Designing a minibinder for a pyridoxamine 5'-phosphate oxidase domain protein

The target is a pyridoxamine 5'-phosphate oxidase N-terminal domain-containing protein from the Terrabacteria group.

Target sequence: MLIPLSHQALLDGPYWAALTTVMPDGQPQTTPVWCNIEGDFVMVNTMRGFRKEKNMRANPRVTLLVYDPRNPFRNIEVRGEVVEMTETGAVEHNDRLAQLYLGNPAAHFFGDAIPAALAVKFQPVKVSIKPLHVRVEG

Starting binder: MKELTKKEIIELAKEAYKSGNLFAAQLILDKKLKDSNYKIIPFGPESDDFIILSFVAKDGSEPIAVEFPK

Here is the predicted structure of the unmutated complex.
């Protein structure tokens, strides 16, 4: 695994992550996301039709940055490639992220992170990112 | 702990998003809500038409979503 043990907790804990994707015109766009680790992959979740979702389908090259807000000089940058985008298991993955970030093992993303009534507007997409280059500090 | 109403959450969201910068708004709100009954989550639904800021009640009651047009 390219992700060093010293910094795995930044990617597998309730830390805000900055995900950069590439716009159709080549412009980088950065948005906050939740993330975790599954095997050798950094996982994020998004929704069908979101700008970041369209960007990743068109260009799988991404960068993810996570830093410790109590000590920002402790950080990890993952330059990666999206290797899978699937709706299969995406609701369950989104619930797992909600459980991690809300600190509630019974949480559901729709209902606990966002009002349940909004579920009809969104279709989760599970994104698997293969690390290609990892840089750590702190 | 500061007890904020839904109306107060909506007004805080509008103020934080005045510039149209989603990430900045979320960071401002994360700091402002630290000692309150709500927290903002980094759910950044950014379609071509709208942005949503979502607020989670620390007592487990229903979250609040505030939608902004792009």
């Amino acid at each position: 695994m390219l992700i060093p043990l010293s910094h795995q907790a930044l990617l597998d804990g309730p830390y805000w992550a900055a995900l950069t994707t590439v716009m159709p015109d080549g412009q980088p766009q950065t948005t906050p996301v939740w993330c975790n680790i599954e095997g050798d992959f950094v996982m994020v979740n998004t929704m069908r039709g979101f700008r970041k979702e369209k960007n990743m389908r068109a260009n799988p090259r991404v960068t993810l940055l996570v830093y410790d807000p109590r000590n920002p000089f402790r950080n990890i940058e993952v330059r990666g490639e999206v290797v899978e985008m699937t709706e299969t298991g995406a609701v369950e993955h989104n619930d797992r992220l909600a459980q991690l970030y809300l600190g509630n093992p019974a949480a559901h993303f729709f209902g606990d992170a966002i009002p349940a009534a909004l579920a009809v507007k969104f279709q989760p997409v599970k994104v698997s990112i293969k690390p290609l280059h990892v840089r750590v500090e702190g | 702990m500061k007890e904020l109403t839904k109306k107060e959450i909506i007004e805080l969201a509008k103020e934080a998003y005045k510039s149209g910068n989603l990430f900045a708004a979320q960071l401002i709100l994360d700091k402002k809500l630290k000692d309150s009954n709500y927290k903002i989550i980094p759910f950044g639904p950014e379609s071509d038409d709208f942005i949503i800021l979502s607020f989670v009640a620390k007592d487990g009651s229903e979250p609040i979503a505030v939608e902004f047009p792009k």

Every structure and outcome here is a computed view of the interface, not a laboratory measurement.

1. What happens when the starting binder, our first reference, receives Q26→S, D30→S and P63→E? Predicted binding is far weaker. Q26 and D30 lay against target W16, and P63 against the target loop from G111 to P115. The variant cannot be placed reliably, so its contacts are unknown, and no single replacement can be blamed.

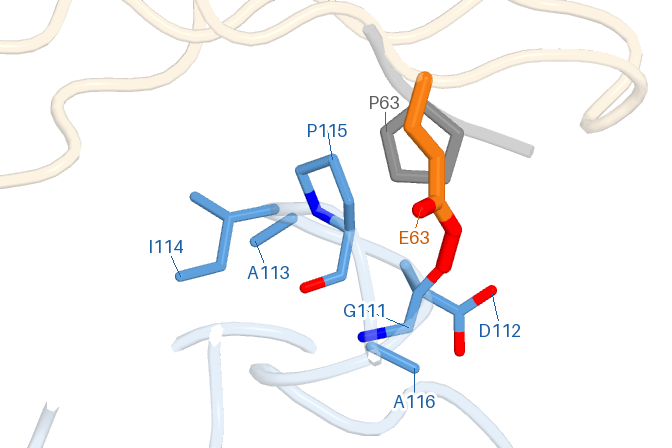
Binder P63→E beside target G111 to A116, with the old side chain gray, the new one orange and target residues blue. Only one of the repeated predictions is pictured each time, with dashes for its possible hydrogen bonds; the text counts only contacts that most of the models share.

2. Does F43→L, in the binder loop after the first strand, make a difference? Predicted affinity is about the same, and the reference stays. Leucine keeps target F109 and I114 while giving up M47 and F50, suggesting that a somewhat smaller hydrophobic side chain can suffice.

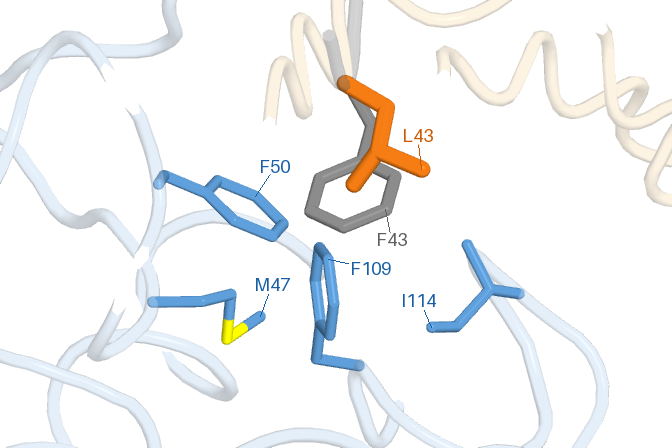
Binder F43→L with target M47, F50, F109 and I114.

3. What about K39→R, on the binder's first strand? Predicted affinity is higher, and this becomes the reference. Both positive side chains only graze target Y101 and L102. Binder P42 gains a contact with target V33, but the contacts at position 39 do not explain the result.

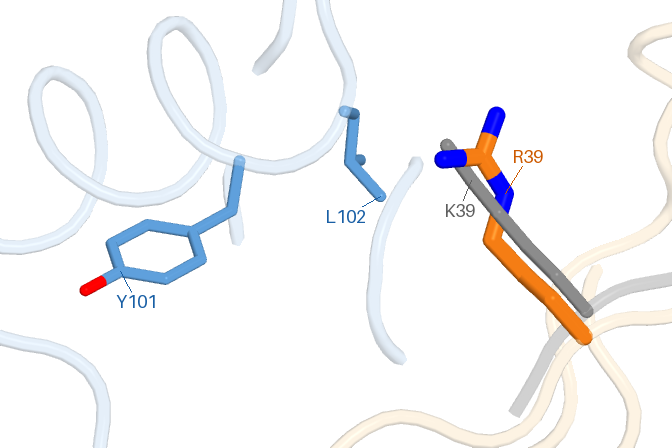
Binder K39→R near target Y101 and L102.

4. How does the binder fare with F43→Y, which adds a hydroxyl to the ring? It is a poorer predicted binder, so F43 stays. Tyrosine retains target F50, F109 and I114 but loses M47 and F122, while binder P42 leaves target V33. The hydroxyl finds no hydrogen bond to the target, which may be costly in these nonpolar surroundings.

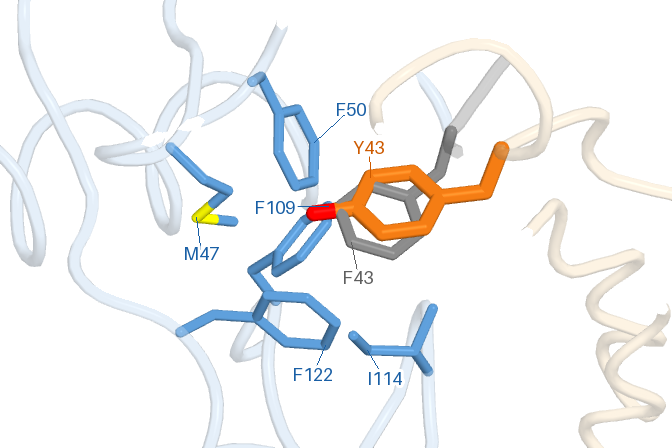
Binder F43→Y with target M47, F50, F109, I114 and F122.

5. Would Q26→H, in the binder's second helix, shift the result? Predicted binding is essentially unchanged, and the reference keeps Q26. Histidine still meets target W16 and also reaches P32, but binder F43 loses target F122. The gain and loss may offset each other.

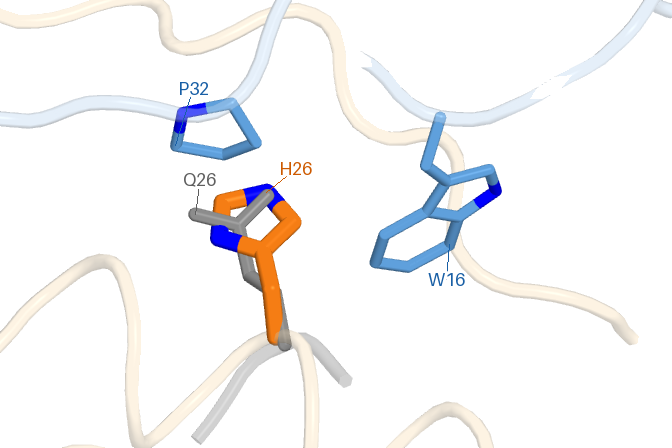
Binder Q26→H beside target W16 and P32.

6. What comes of combining F23→M, F50→E, I52→V and E62→Q in the binder? The set is expected to reduce affinity and is dropped. Helix position 23 keeps target P32 but trades A18 and T30 for T31. Strand positions 50 and 52 both lose target F122: glutamate forms a salt bridge with target K121 instead, and the shorter valine just brushes target L118. Position 62 remains peripheral. Lost hydrophobic packing is a plausible cause, though the replacements are not tested separately.

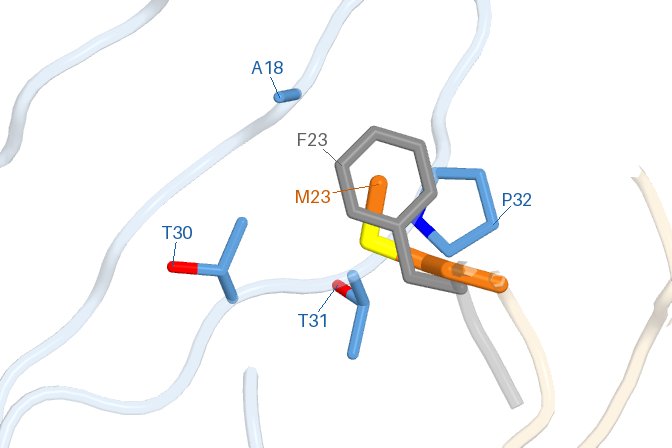
Binder F23→M with target A18, T30, T31 and P32.

7. Does a large ring in the binder loop, P45→Y, matter? Predicted affinity holds about level, leaving the reference in place. Proline only skimmed target F50 and K52, whereas tyrosine rests on target T31. An added contact need not bring an advantage.

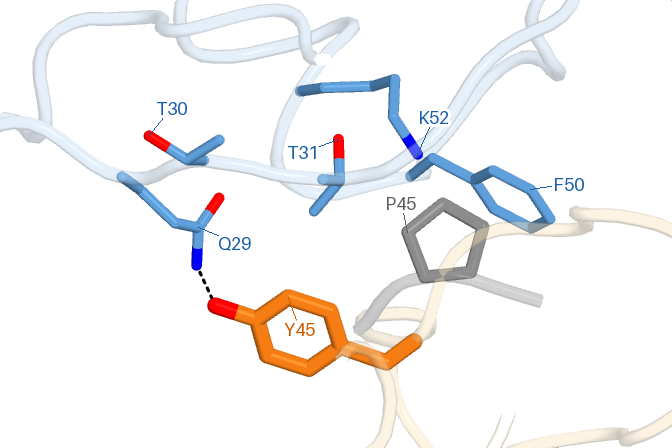
Binder P45→Y with target Q29, T30, T31, F50 and K52.

8. What if the binder's second helix takes D30→L? Predicted binding is weaker, so D30 remains. Aspartate lay against target W16, but leucine makes no lasting target contact. A hydrophobic residue might seem a natural partner for tryptophan, yet this one apparently does not settle against the ring.

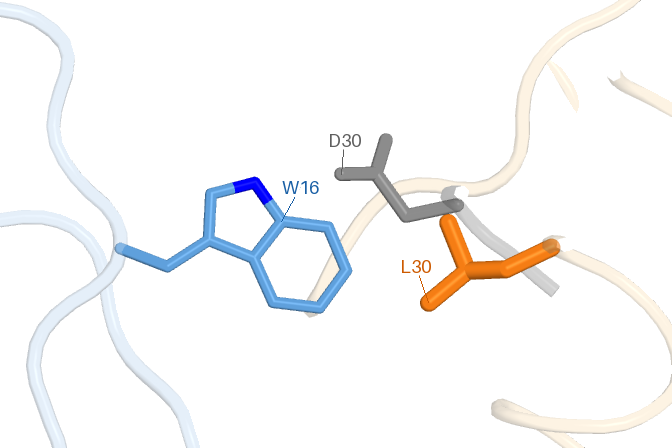
Binder D30→L near target W16.

9. How does a small polar side chain do in the binder loop, with F43→T? Predicted affinity is lower, and the reference stands. Threonine touches only target W34, abandoning M47, F50, F109, I114 and F122. Unlike leucine, it is probably too short and polar to engage this hydrophobic patch.

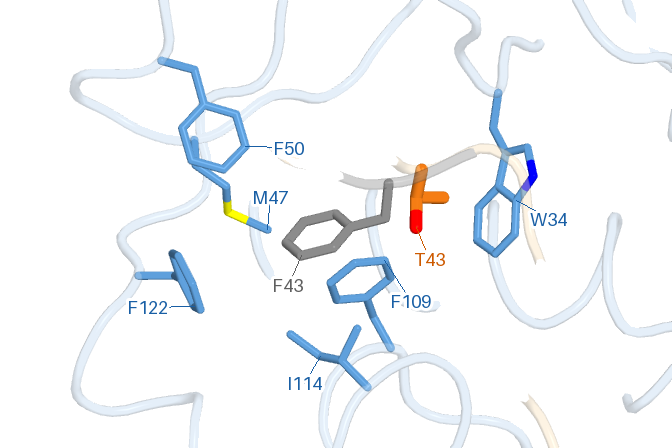
Binder F43→T with target W34, M47, F50, F109, I114 and F122.

10. What do D30→W, I52→L and E67→K do together? They give a much poorer predicted binder and are discarded. Binder position 30 again loses target W16, and position 52 moves from target F122 to L118. Reversing the charge at strand position 67 removes the salt bridge to target K121. Any of these losses may contribute.

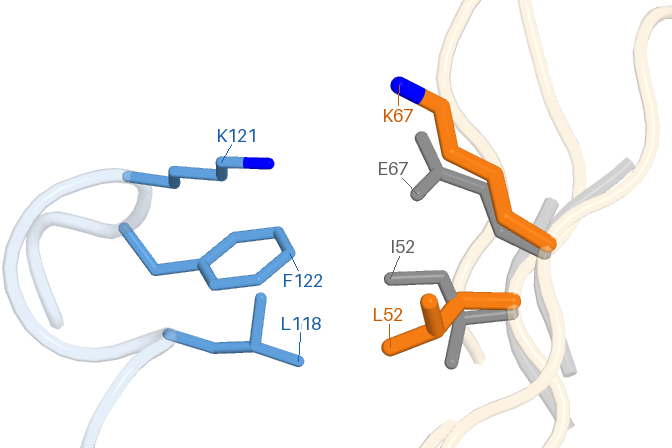
Binder I52→L and E67→K with target L118, K121 and F122.

11. What is the effect of P42→L in the binder loop? It is expected to reduce affinity, so proline stays. Proline nestled against target W16, P32, V33 and W34, of which leucine keeps only P32. Binder I52 also loses target F122, suggesting that the rigid proline helps seat more than its own side chain.

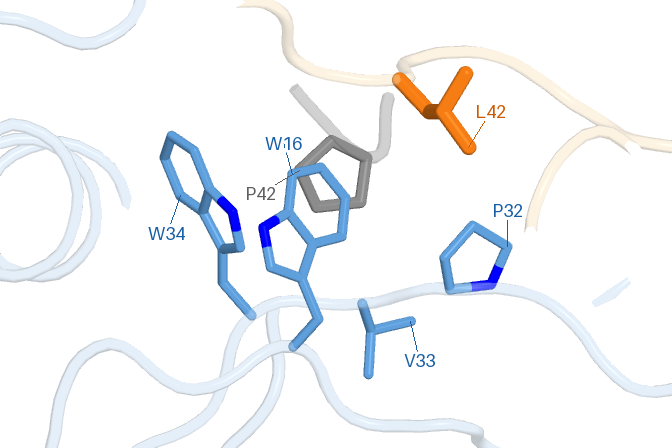
Binder P42→L with target W16, P32, V33 and W34.

12. Where do F23→L, P45→M and S47→T take the binder? Predicted binding is stronger, and all three enter the reference. L23 keeps only target P32, M45 lies against target F50 and I114, and T47 preserves serine's contact with target F50. The backbone of binder G44 gains hydrogen bonds to target K52 and the backbone of target P32. Meanwhile, binder P42 loses target P32 and V33, and F43 trades target M47 for W34. The loop seems to sit differently, but no replacement can be credited alone.

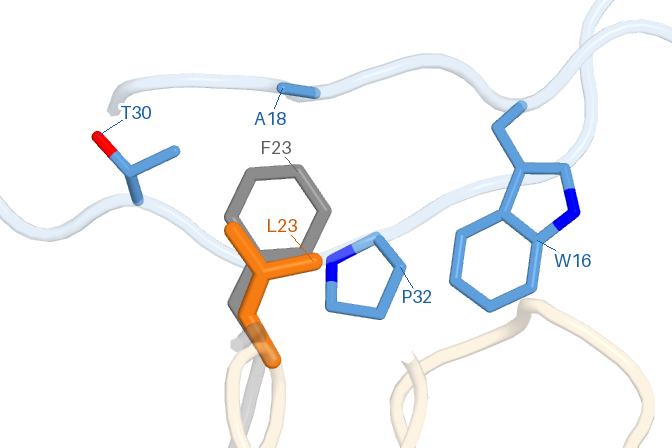
Binder F23→L with target W16, A18, T30 and P32.

13. What follows from L23→Q, L27→M and P63→D? Predicted affinity is far lower, and none is kept. Binder L23 touched target P32, L27 touched target W16, and P63 covered target G111 to P115. No trustworthy arrangement emerges for the variant. As in trial 1, an acid at position 63 might be repelled by target D112, but neither trial isolates that replacement.

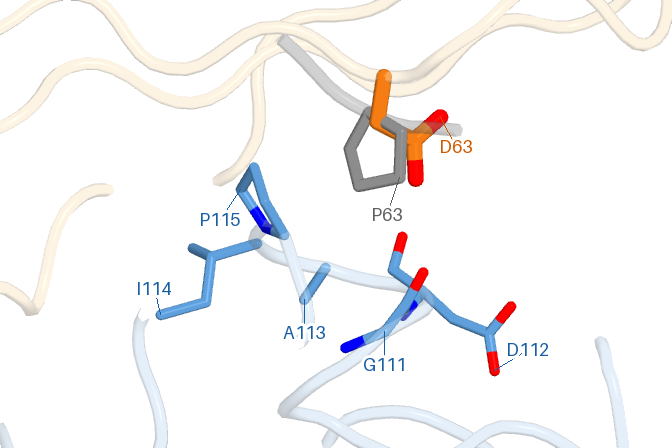
Binder P63→D, with the variant overlaid on the earlier design's pose, beside target G111 to P115.

14. Does F68→L, on the binder's third strand, change anything? It is expected to enhance affinity and joins the reference. Neither side chain has a persistent contact with the target, so the contacts offer no explanation.

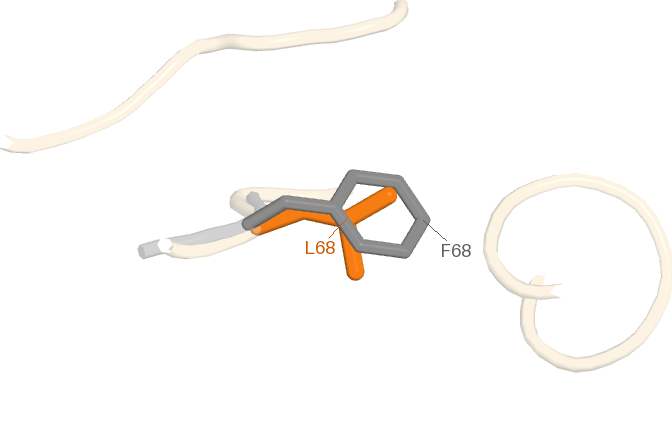
Binder F68→L, with no target residue close enough to draw.

15. How does F43→Y behave in the current reference? Predicted binding is about the same, and the replacement is not adopted. Phenylalanine here contacts target W34, N45 and F109. Tyrosine meets target W34, M47, N94 and F109, and hydrogen bonds to N45 and N94. These polar partners, absent in trial 4, may offset the cost of burying a hydroxyl.

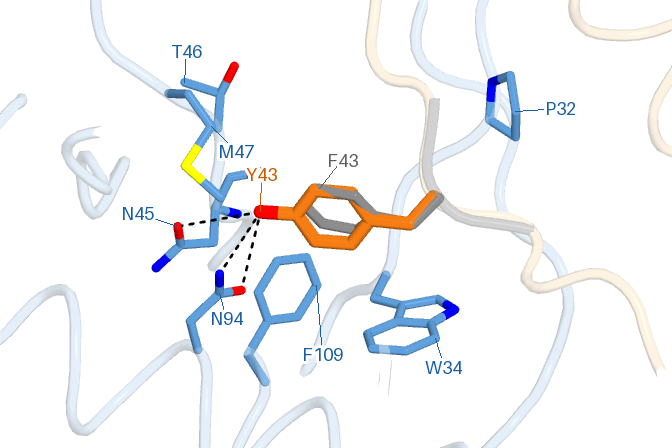
Binder F43→Y with target residues including W34, N45, M47, N94 and F109.

16. What if Y17→A removes a ring from the binder's first helix? Predicted affinity hardly moves, and the reference keeps Y17. Neither residue steadily engages the target, consistent with a position outside the interface.

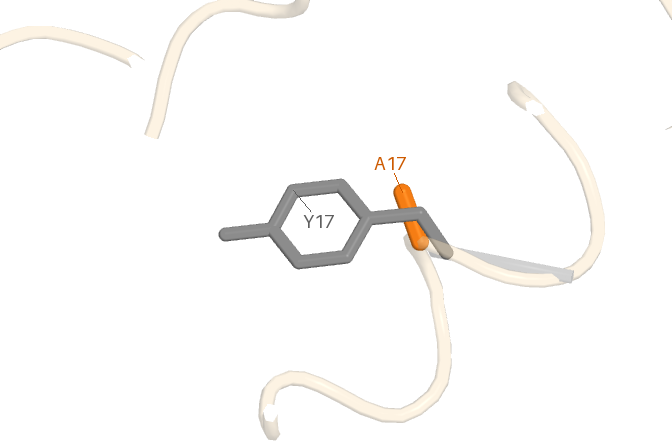
Binder Y17→A, with no target residue near enough to show.

17. How does the binder respond to P42→Q, E46→D, D48→N and F50→L? Predicted binding is much weaker, and the set is rejected. Position 42 exchanges target W16 and W34 for P32. D46 contacts target F50, R51 and K52 but lacks glutamate's hydrogen bonds to target Q29 and the R51 backbone. Neutral N48 loses the salt bridges to target R51 and K54, and L50 loses a faint contact with target F122. Binder L27 and D30 also leave target W16, so the disruption is too broad to assign to one replacement.

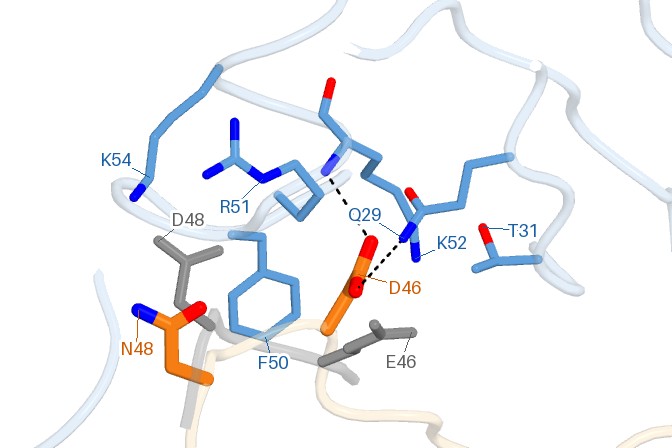
Binder E46→D and D48→N with target Q29, T31, F50, R51, K52 and K54.

18. What results from joining Q26→H, K32→A, I41→V and F43→Y? This is a better predicted binder and becomes the reference. H26 adds target P32 to its W16 contact, while Y43 again hydrogen bonds to target N45 and N94. V41 keeps target W34 and A113, and binder position 32 has no stable target contact before or after. Q26→H and F43→Y gave no gain singly, so the benefit may come from the other replacements or from the combination.

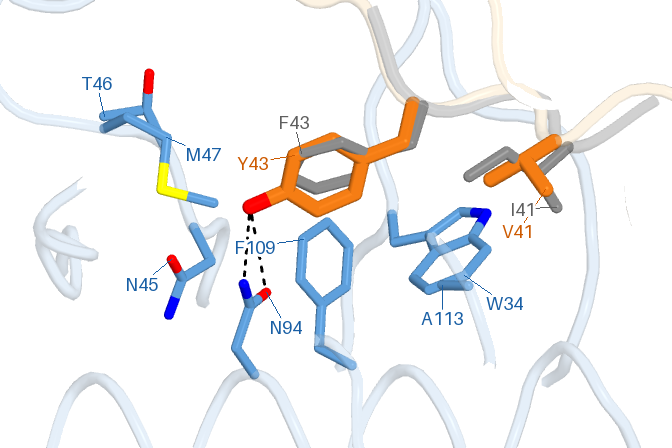
Binder F43→Y and I41→V with target residues including W34, N45, M47, N94, F109 and A113.

The design from trial 18 is the best overall, with far higher predicted affinity than the start. It carries F23→L, Q26→H, K32→A, K39→R, I41→V, F43→Y, P45→M, S47→T and F68→L.

Final binder: MKELTKKEIIELAKEAYKSGNLLAAHLILDKALKDSNYRIVPYGMETDDFIILSFVAKDGSEPIAVELPK

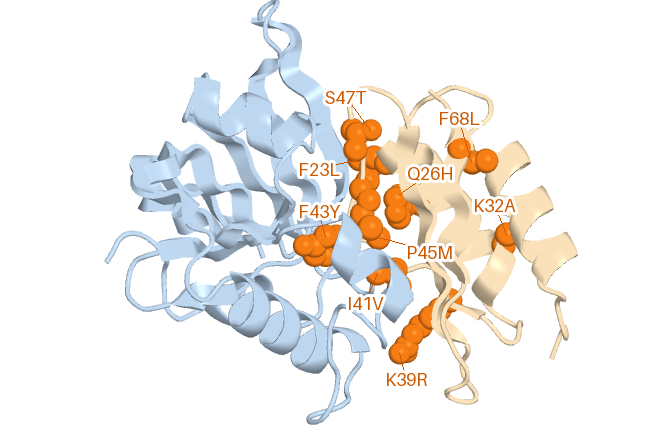
The whole final complex, with the target pale blue, the binder pale orange and side chains that differ from the start as orange spheres.

The predictions favor a binder that covers target W16, P32 and W34, using L23, H26, L27 and D30 on the helix, hydrophobic residues at 40 and 41, and proline at 42. Binder position 43 suits a sizable hydrophobic side chain near target F109, with tyrosine acceptable when it reaches target N45 and N94. In the favored loop, G44 and E46 supply backbone hydrogen bonds, and M45 and T47 meet target F50. Hydrophobic binder F50 and I52 cover target F122, and P63 fits against target G111 to P115. Acids at binder 48 and 67 pair with target R51, K54 and K121. Binder R39 and L68 are also favored, for less clear reasons.

The predictions disfavor leucine at binder 30 or 42 and threonine at 43. On the less direct evidence of combined replacements, they also argue against an acid at 63, removing the negative charge at 48 or 67, and giving up the packing around target F122.